The target here was a DUF6924 domain-containing protein from Rhodobacterales, and the binder was a nanobody of 122 residues. Everything below, structures and outcomes alike, came out of a model; nobody measured any of it, and whether any of these designs really binds is unknown. Numbering is sequential along each chain, so the nanobody positions are not Kabat or IMGT numbers.

Target sequence: MDDETIKLIRTDYSDDTSWEALTEVATRENAIGFAGEFDLVEDPELDGMEPADLAERFPDDVILLIADDHAFSDQTWPILCYDTESDREFRVPAKDAWGVESNLGTGNMDFEEMLGMTDEDGVFMVPA

Starting nanobody, the first reference: QVQLQESGGGLVQAGGSLRLSCAASGTISSIYWAGWYRQAPGKEREFVATIMGKRMILYADSVKGRFTISRDNAKNTVYLQMNSLKPEDTAVYYCAVLIPGPTGRGGAKEYWGQGTQVTVSS

Folding the sequences together gives this model.
């Protein structure tokens, strides 16, 4: 997998302040010196769009990160990580989004391995 | 059920070296994440090193260049090679691993060892 930059796509346009906060946390340098680098995608036409429809809009991307209404309704901002090839997904809190880039984006782990590390609720968190 | 056993601690002179081992036993499918932490008396437990996936390795700034984490998946064992030890490295060292659930799809569980004492004399 040689994708250089994973897209973080906004699909809920009800509150710009929440989007700005989510992206600040997702790209902030953490305590161990890592920061997520994402191609931030905003287009009001994507409002409410489902992951499979986004995959059609972005056919060159294997993995999409999606900030949807669910991501904005929870204080951890659980971003949806969607695998366009298998139509599978898991959630990752914004603070841990760097771990998706560091593992999936680099090929350090494949999607199946990342799923194996999710908790009982399907949430991937970087072990502290 | 998975159990972890740390070994390799002890008393060592400043400037010396120790190698810690963390052997996992039980029903284990894979170790995709393992880490070392330490806790000195009266202090909070702090991060030392972690290894994740094939080749992602992270170190706390205080140990970078002196400590090396490694893993032998055939033996389900994680190592911490500690060189150029300082009195400030004195602590109980704990290993932790994250083991995927049986289906390989969620239900991952974190396991911790009981700790091994490392004491570095001046």
């Amino acid at each position: 997998m040689d994708d250089e930059t994973i897209k973080l796509i906004r699909t809920d346009y009800s509150d710009d302040t929440s989007w700005e906060a989510l992206t600040e946390v997702a790209t902030r340098e953490n305590a161990i010196g890592f920061a997520g680098e994402f191609d931030l995608v905003e287009d009001p036409e994507l409002d409410g769009m489902e992951p499979a429809d986004l995959a059609e809009r972005f056919p060159d991307d294997v993995i999409l990160l999606i900030a949807d209404d669910h991501a904005f309704s929870d204080q951890t901002w659980p971003i949806l990580c969607y695998d366009t090839e298998s139509d599978r997904e898991f959630r990752v809190p914004a603070k841990d989004a760097w771990g998706v880039e560091s593992n999936l984006g680099t090929g350090n782990m494949d999607f199946e391995e990342m799923l194996g590390m999710t908790d009982e609720d399907g949430v991937f968190m970087v072990p502290a | 059920q998975v159990q972890l056993q740390e070994s390799g601690g002890g008393l060592v002179q400043a400037g010396g070296s120790l190698r810690l081992s963390c052997a996992a036993s039980g029903t284990i499918s894979s170790i995709y994440w393992a880490g070392w932490y330490r806790q000195a008396p009266g202090k909070e437990r702090e991060f030392v090193a972690t290894i994740m996936g094939k080749r992602m390795i992270l170190y706390a700034d205080s140990v970078k260049g002196r400590f090396t984490i490694s893993r032998d998946n055939a033996k389900n064992t994680v190592y911490l090679q500690m060189n150029s030890l300082k009195p400030e490295d004195t602590a109980v060292y704990y290993c932790a691993v994250l083991i995927p659930g049986p289906t390989g799809r969620g239900g991952a569980k974190e396991y911790w060892g009981q700790g091994t004492q490392v004491t570095v004399s001046s």

In the modelled complex, the starting nanobody sat on a mixed patch: greasy side chains (I32, F34, W98, M117 and the C-terminal tail through P127 and A128) next to loops offering backbone hydrogen bonds (around N108 and T118 to D119). Its CDR1 put Y32 on target M117 and W33 on target P127. In CDR2, M52, K54, R55 and M56 all hydrogen-bonded through their backbones to target N108, while L58 rested on target I32 and F34. In CDR3, L98 and A108 covered target M117, and residues 106 to 108 ran hydrogen bonds along target T118 and D119. Two framework residues helped: F47 against target I32, and Y37 at target A128.

The first mutant carried G to V at position 101 and G to S at position 106, both in CDR3. G101 had no steady partner on the target, while the backbone of G106 hydrogen-bonded to target T118. With both mutations in, interaction with the target was predicted to be disfavoured relative to the reference, which stayed as it was. The model gave no trustworthy placement for this variant, so its new contacts can't be read. Added side-chain bulk in a glycine-rich loop may have been the trouble, but the two mutations weren't separated.

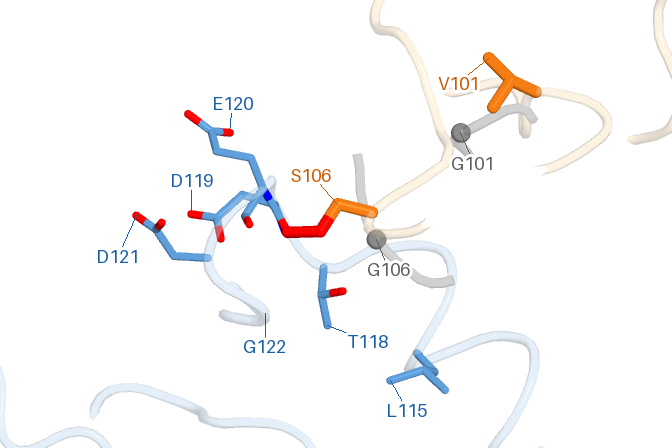
Close-up of G to S at position 106 and G to V at position 101, with the old side chains in gray, the new ones in orange and target residues including L115, T118, D119 and E120 in blue. Here and below, any dashes link polar atoms that lie close in one sampled model; a bond that most other predictions lack is treated as absent in the text.

The next mutant combined M to Y at position 56 in CDR2 with R to S at position 105 and G to M at position 106 in CDR3. M56 had lain against target W98 and S102 and hydrogen-bonded through its backbone to N108; R105 had rested on target L115; G106 had its backbone bond to T118. Once these three were in the sequence, affinity was predicted to be lower, and the reference was kept. Again there was no reliable pose to inspect. Larger side chains at 56 and 106 may have fitted poorly, though the loss can't be pinned on any one of the three.

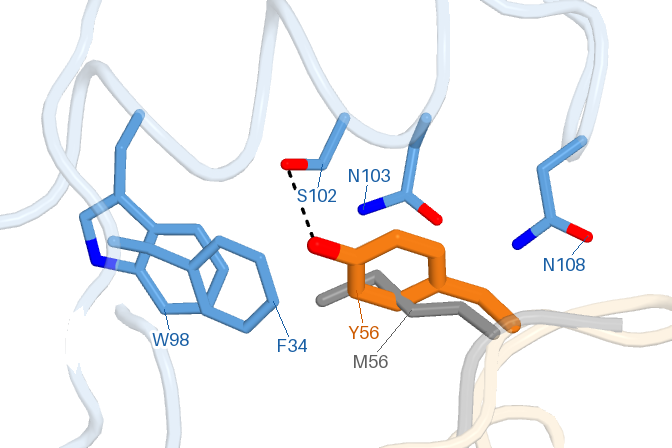
Close-up of M to Y at position 56, with target residues F34, W98, S102, N103 and N108.

Then came a single mutation, R to S at position 55 in CDR2. The arginine side chain had hydrogen-bonded to the backbone of target T106, and its own backbone bonded to target N108. In the R55S variant, recognition of the target was predicted to be improved over the reference, so S55 was carried forward. The backbone bond to N108 survived, but the side-chain bond to T106 went, and neighbouring M56 lost its hold on target W98. Fewer contacts don't explain a gain; perhaps the smaller, uncharged side chain simply suited this loop better.

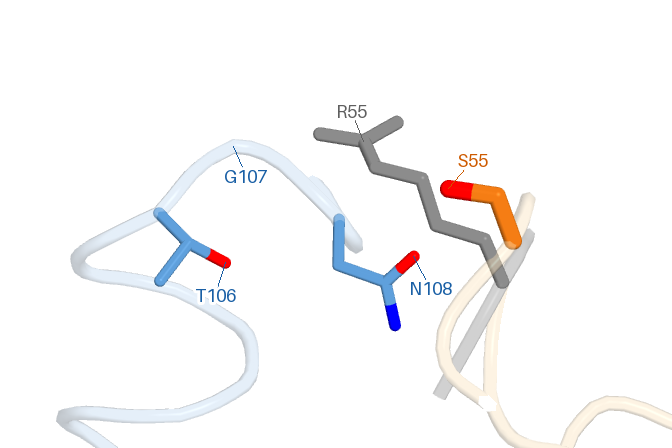
Close-up of R to S at position 55, with target residues T106, G107 and N108.

On top of S55, the next mutant had Y to G at position 32 in CDR1 and P to A at position 100 in CDR3. Y32 had lain against target E113 and M117, and P100 had only grazed target G116. Our calculations indicated that the pair favored complex formation with the target, and both mutations joined the reference. G32 made only slight contact with target M109 and M117, while A100 now rested on G116. Elsewhere, the W33 side chain gained a hydrogen bond to the backbone of target M125, M56 regained W98, and K109 formed a salt bridge with target E120. K54 lost one of its backbone bonds to N108. Removing the bulky tyrosine may have given W33 more room, but the pair was tested only together.

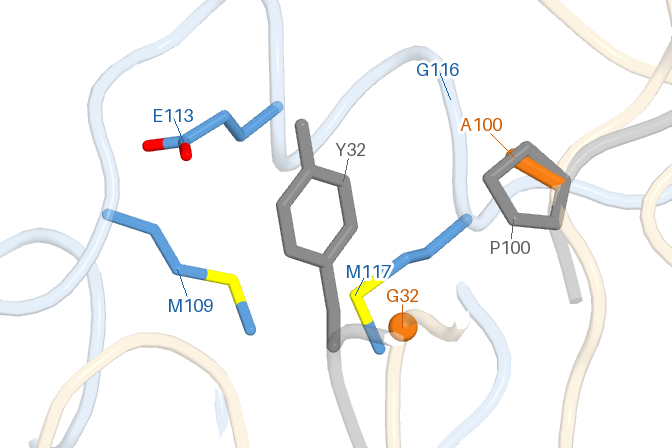
Close-up of Y to G at position 32 and P to A at position 100, with target residues M109, E113, G116 and M117.

The next mutant changed three positions: L to K at 58 in CDR2, and G to Q at 104 and A to I at 108 in CDR3. L58 had covered target I32 and F34; G104 had shared backbone hydrogen bonding with target G116; A108 had touched M117 and bonded backbone to backbone with T118. This mutant was predicted to bind the target far less avidly than the reference, which didn't change. No dependable pose came back. A charged lysine facing two greasy target residues is a plausible part of the problem, as are the larger side chains in CDR3, but their shares are unknown.

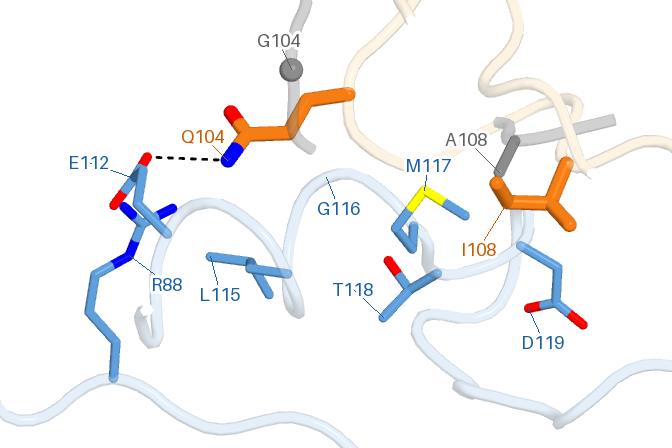
Close-up of A to I at position 108 and G to Q at position 104, with target residues including R88, E112, G116, M117 and T118.

Next up were T to L at position 50 in CDR2, plus G to Y at 107 and E to K at 110 in CDR3. T50 had rested on target P127, G107 had paired its backbone with T118, and E110 had lightly touched M125 and A128. Under this triple variant, interaction with the target was predicted to be disfavoured, and the reference stood. L50 still covered P127, and Y107 kept its backbone bond and added contact with target E120. K110 kept only a light touch on A128. K54 regained a paired backbone bond to N108, but M52 lost target W98 and M56 lost S102. Those modest shifts don't clearly explain the drop.

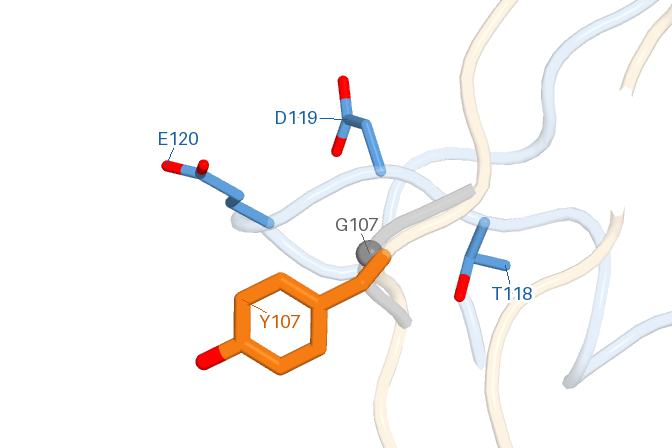
Close-up of G to Y at position 107, with target residues T118, D119 and E120.

The next mutant paired W to F at position 33 in CDR1 with A to G at position 108 in CDR3. W33 had covered target M117, V126 and P127 and bonded through its side chain to the backbone of M125. A108 had touched M117 besides its backbone bond to T118. With both in the sequence, affinity was predicted to be far lower, so neither was kept. F33 still reached M109, M117, F124 and P127, but phenylalanine can't hydrogen-bond through its side chain, so the M125 bond was gone. G108 kept its backbone bond but not M117. Y37 gained a bond to the backbone of P127, while M52, M56 and L98 each lost a contact. Losing the tryptophan's size and polar group probably hurt, though G108 may have contributed.

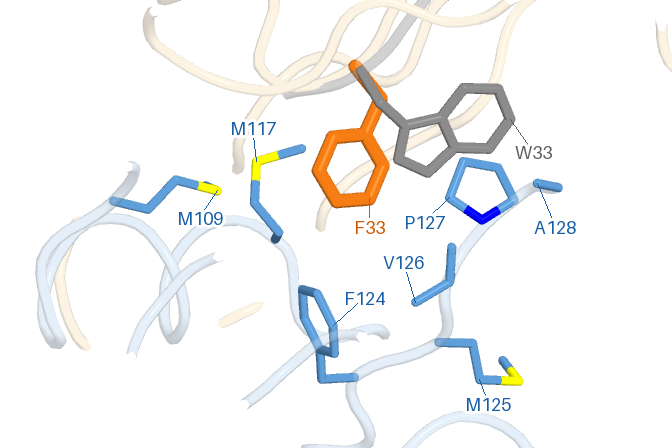
Close-up of W to F at position 33, with target residues including M109, M117, F124, M125 and P127.

After that came K to M at position 54 and M to G at position 56 in CDR2, with K to N at position 109 in CDR3. K54 had sat against target N108 with a backbone bond to it; M56 had covered target F34, W98 and S102; K109 had its salt bridge with target E120. Recognition of the target was predicted to be poorer than in the reference, which was retained. M54 kept only the backbone bond, G56 barely brushed N108, and N109 had no steady partner. Lost greasy surface at 56 and lost positive charge at 109 both fit the result, but the three weren't tested apart.

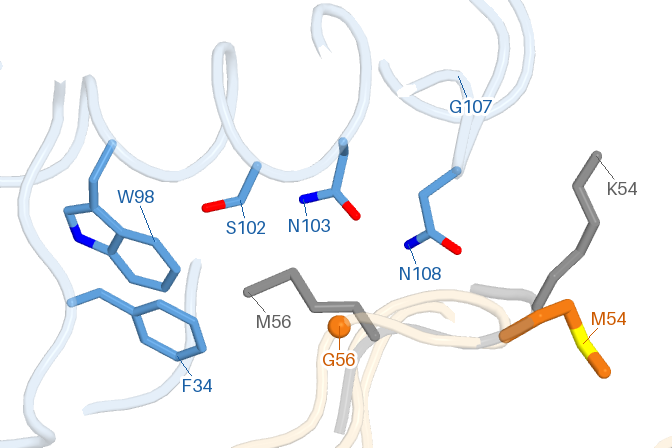
Close-up of M to G at position 56 and K to M at position 54, with target residues including F34, W98, S102 and N108.

The next mutant made three CDR3 mutations: G to R at position 101, T to G at position 103 and G to P at position 106. G101 had only grazed target G116, T103 had no steady partner, and G106 had backbone bonds to L115 and T118. Our calculations indicated that the trio favored complex formation with the target, so R101, G103 and P106 all went into the reference. R101 now paired its backbone with G116, G103 came lightly near target R88 and E112, and G107 gained a backbone bond to D119. P106 gave up its hydrogen bonds for light contact with L115, T118, D119 and E120, and A100 let go of G116. With gains and losses this mixed, the contacts don't say which mutation helped.

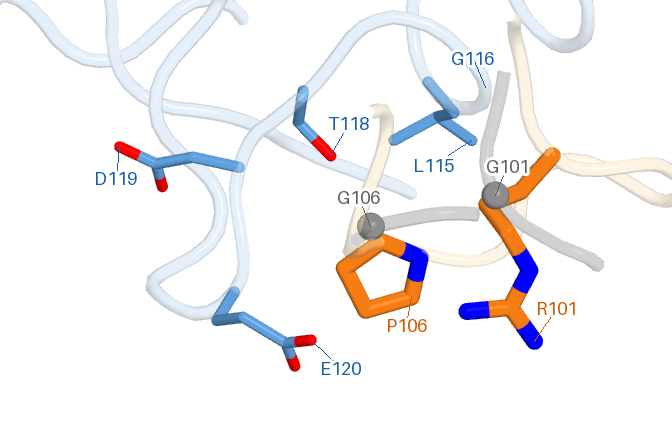
Close-up of G to P at position 106 and G to R at position 101, with target residues L115, G116, T118, D119 and E120.

Against that updated reference, the next mutant had T to I at position 50 and K to R at position 54 in CDR2, and A to G at position 108 in CDR3. T50 had rested on target P127, K54 on N108, and A108 on M117 with its backbone bond to T118. This mutant was predicted to bind the target just about as the reference does, and the reference was left alone. I50 kept P127. R54 added side-chain bonds to the backbone of G107 and N108 and a salt bridge with target E113. G108 lost M117 but kept its backbone bond, and A100 regained G116. The arginine's extra polar contacts may have offset the loss at 108.

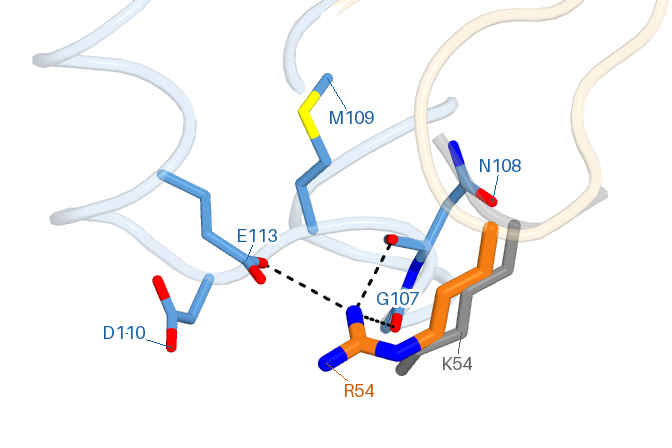
Close-up of K to R at position 54, with target residues G107, N108, M109, D110 and E113.

Then M to T at position 52 in CDR2 was combined with G to L at position 107 in CDR3. M52 had covered target W98, F124 and P127, with a backbone bond to N108; G107 had bonded backbone to backbone with T118 and D119. Under this double variant, interaction with the target was predicted to be strongly disfavoured, and neither mutation was kept. The model couldn't settle on a placement. Threonine is smaller and more polar than methionine, a poor match for that greasy trio, but leucine at 107 is an equally open suspect.

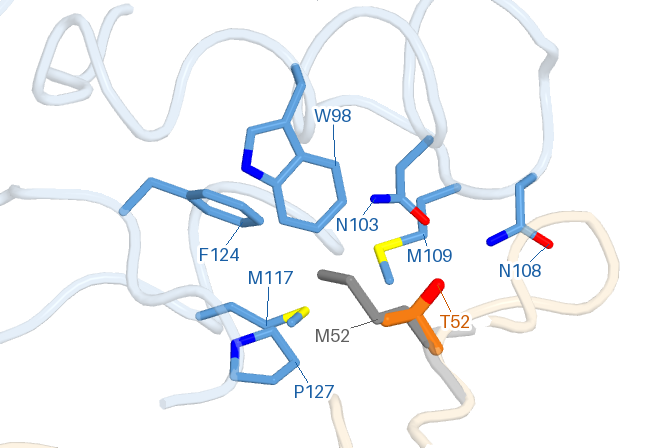
Close-up of M to T at position 52, the variant laid onto the earlier design's pose, with target residues including W98, M109, M117, F124 and P127.

A single mutation followed: A to M at position 34 in CDR1, a residue with no steady target contact. Once it was in the sequence, affinity was predicted to be far lower, so A34 stayed. M34 didn't touch the target either, but the whole pose shifted, W33 lost target M117 and T50 lost P127. The likely reason is size: a much larger side chain behind the interface may have pushed the contacting residues out of place.

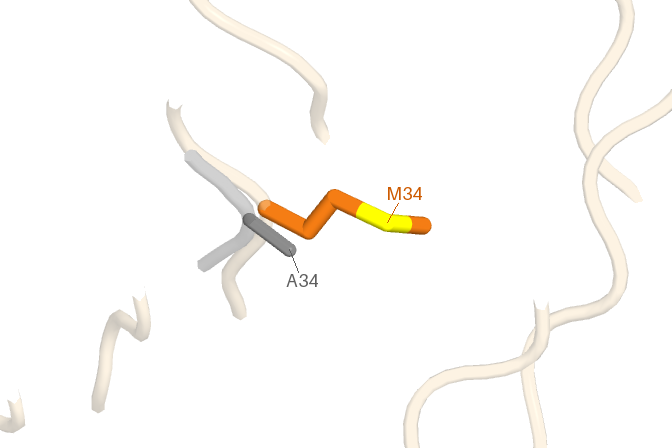
Close-up of A to M at position 34, the old binder laid onto the new pose, with no target residue close enough to be drawn.

The next mutant had M to E at position 56 in CDR2 and L to F at position 98 in CDR3. M56 had covered target F34, W98 and S102, and the binder's L98 had covered target M117 and M125. In this variant, recognition of the target was predicted to be far poorer than in the reference, which stayed put. E56 kept F34 and S102 but lost W98, F98 kept both methionines, and M52 lost F124. A negative charge among aromatic target residues is the likelier culprit, though F98 isn't cleared.

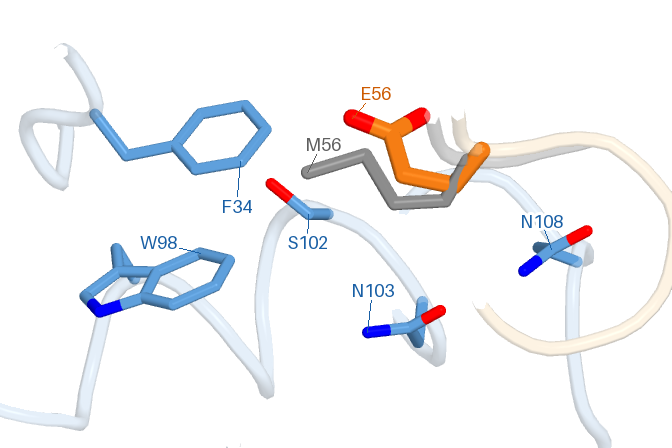
Close-up of M to E at position 56, with target residues F34, W98, S102, N103 and N108.

In CDR3, A to S at position 108 was then joined with E to Y at position 110. A108 had touched target M117 and bonded to T118, while E110 had only brushed M125 and A128. Our calculations indicated that the pair strongly disfavored complex formation with the target, so the reference held. S108 kept every contact of the alanine. Y110 moved onto P127, while T50 lost P127 and M52 lost both F124 and P127. The bulky tyrosine may have crowded CDR2 off that proline.

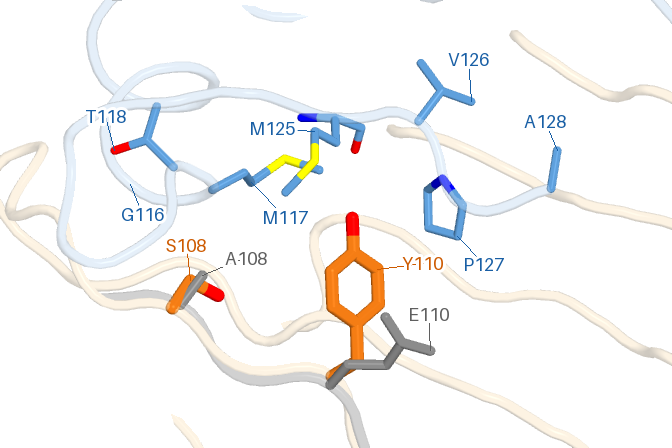
Close-up of A to S at position 108 and E to Y at position 110, with target residues including M117, T118, M125, P127 and A128.

Next, R to K at position 101 came with R to Y at position 105, both in CDR3. R101 had its paired backbone bond with target G116, and R105 had lightly touched L115 and G116. The double mutant was predicted to bind the target much as the reference does, and the reference wasn't replaced. K101 and Y105 reproduced the old contacts exactly. Lysine keeps the positive charge at 101, and neither side chain seemed to be doing much at the interface.

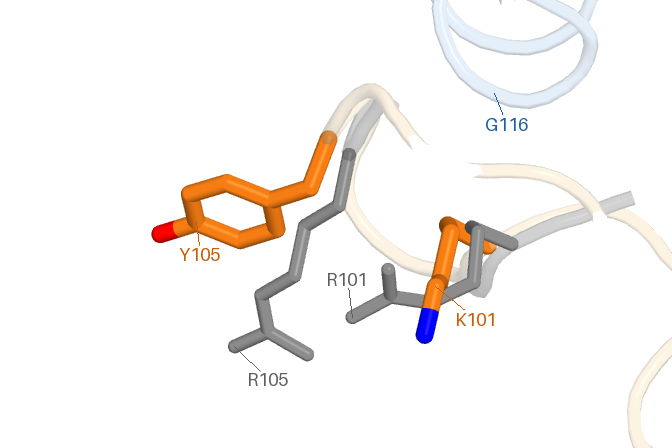
Close-up of R to Y at position 105 and R to K at position 101, with target residue G116.

Another mutant put G to F at position 32 in CDR1 together with R to G at position 101 in CDR3. G32 had lightly touched target M109 and M117, and R101 had its backbone bond to G116. Under this variant, interaction with the target was predicted to be strongly disfavoured, and neither mutation was adopted. F32 did cover M109, E113 and M117, and G101 kept the backbone bond. But W33 lost M117, and T50 and M52 both lost P127. The large ring probably gained its contacts at its neighbours' expense, although the arginine's removal can't be ruled out.

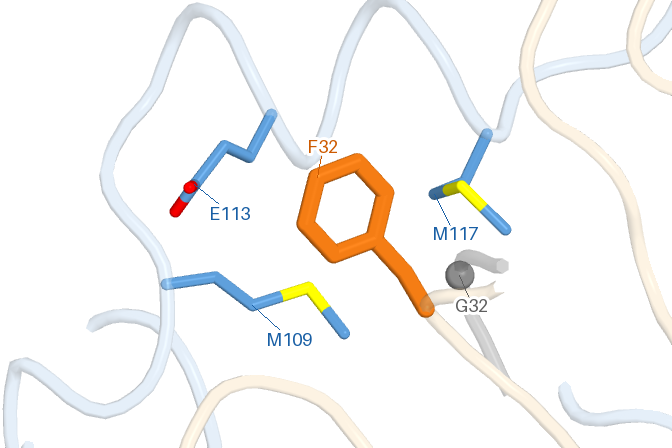
Close-up of G to F at position 32, with target residues M109, E113 and M117.

Then came G to S at position 107 in CDR3, on its own. G107 had bonded backbone to backbone with target T118 and D119. With serine there, affinity was predicted to be far lower, and the glycine stayed. S107 kept both backbone bonds and even added contact with target E120, while the T50 side chain gained a bond to the backbone of P127. Only F47's contact with target I32 was lost. The contacts don't account for so large a drop; perhaps even a small side chain is too much here.

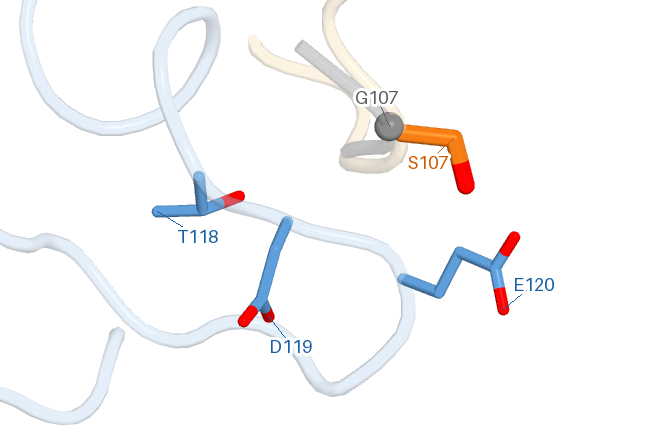
Close-up of G to S at position 107, with target residues T118, D119 and E120.

So the overall best was the reference set by the R101, G103 and P106 mutant. It differs from the starting nanobody by Y32G, R55S, P100A, G101R, T103G and G106P, and its predicted binding was far better than the start's.

Final nanobody: QVQLQESGGGLVQAGGSLRLSCAASGTISSIGWAGWYRQAPGKEREFVATIMGKSMILYADSVKGRFTISRDNAKNTVYLQMNSLKPEDTAVYYCAVLIARPGGRPGAKEYWGQGTQVTVSS

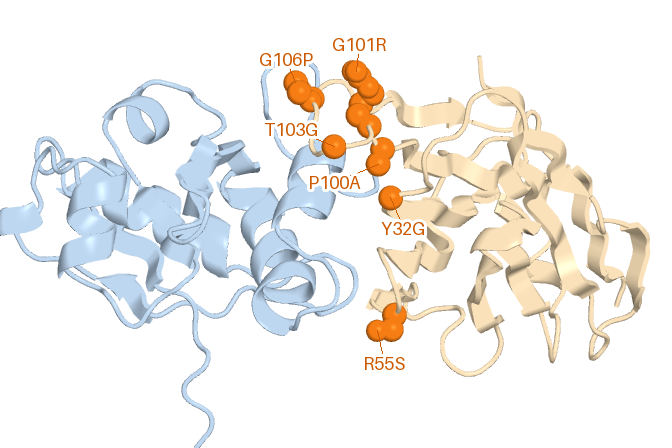
The whole final complex, target in pale blue and binder in pale orange, with the side chains that differ from the start shown as orange spheres.

What does this target want from a binder? The predictions favor a greasy core that reaches the C-terminal tail. Position 33 wants a large aromatic that can also hydrogen-bond, and tryptophan did both jobs. Positions 52, 56 and 58 want uncharged, greasy side chains against target W98, F34, I32, F124 and P127. Every replacement tried there sat in a losing combination, so that advice is consistent but not isolated. Leucine at 98 covers target M117 and M125, and position 50 just needs to keep touching P127: threonine did, and isoleucine was tolerated in a neutral set.

Around that core, the predictions favor staying small. Glycine at 107 and alanine at 34 have the clearest support, since serine and methionine failed there as single mutations. Serine at 55 is similarly well supported over arginine. Glycine at 32 looks better than tyrosine or phenylalanine, though it was always tested with a partner. At 108, alanine is the safe choice: glycine loses M117, and serine and isoleucine appeared only in poor combinations.

Positive charge is worth keeping at 54, where lysine or arginine worked, and probably at 109, facing target E120. At 101, arginine and lysine looked interchangeable, and the backbone bond to G116 is the visible contribution. Proline at 106 came in with a winning trio, so it's a reasonable choice but not a proven cause. Above all, avoid judging a mutation by the contacts it adds: F32, Y110 and S107 all gained some, and all were predicted to bind far worse.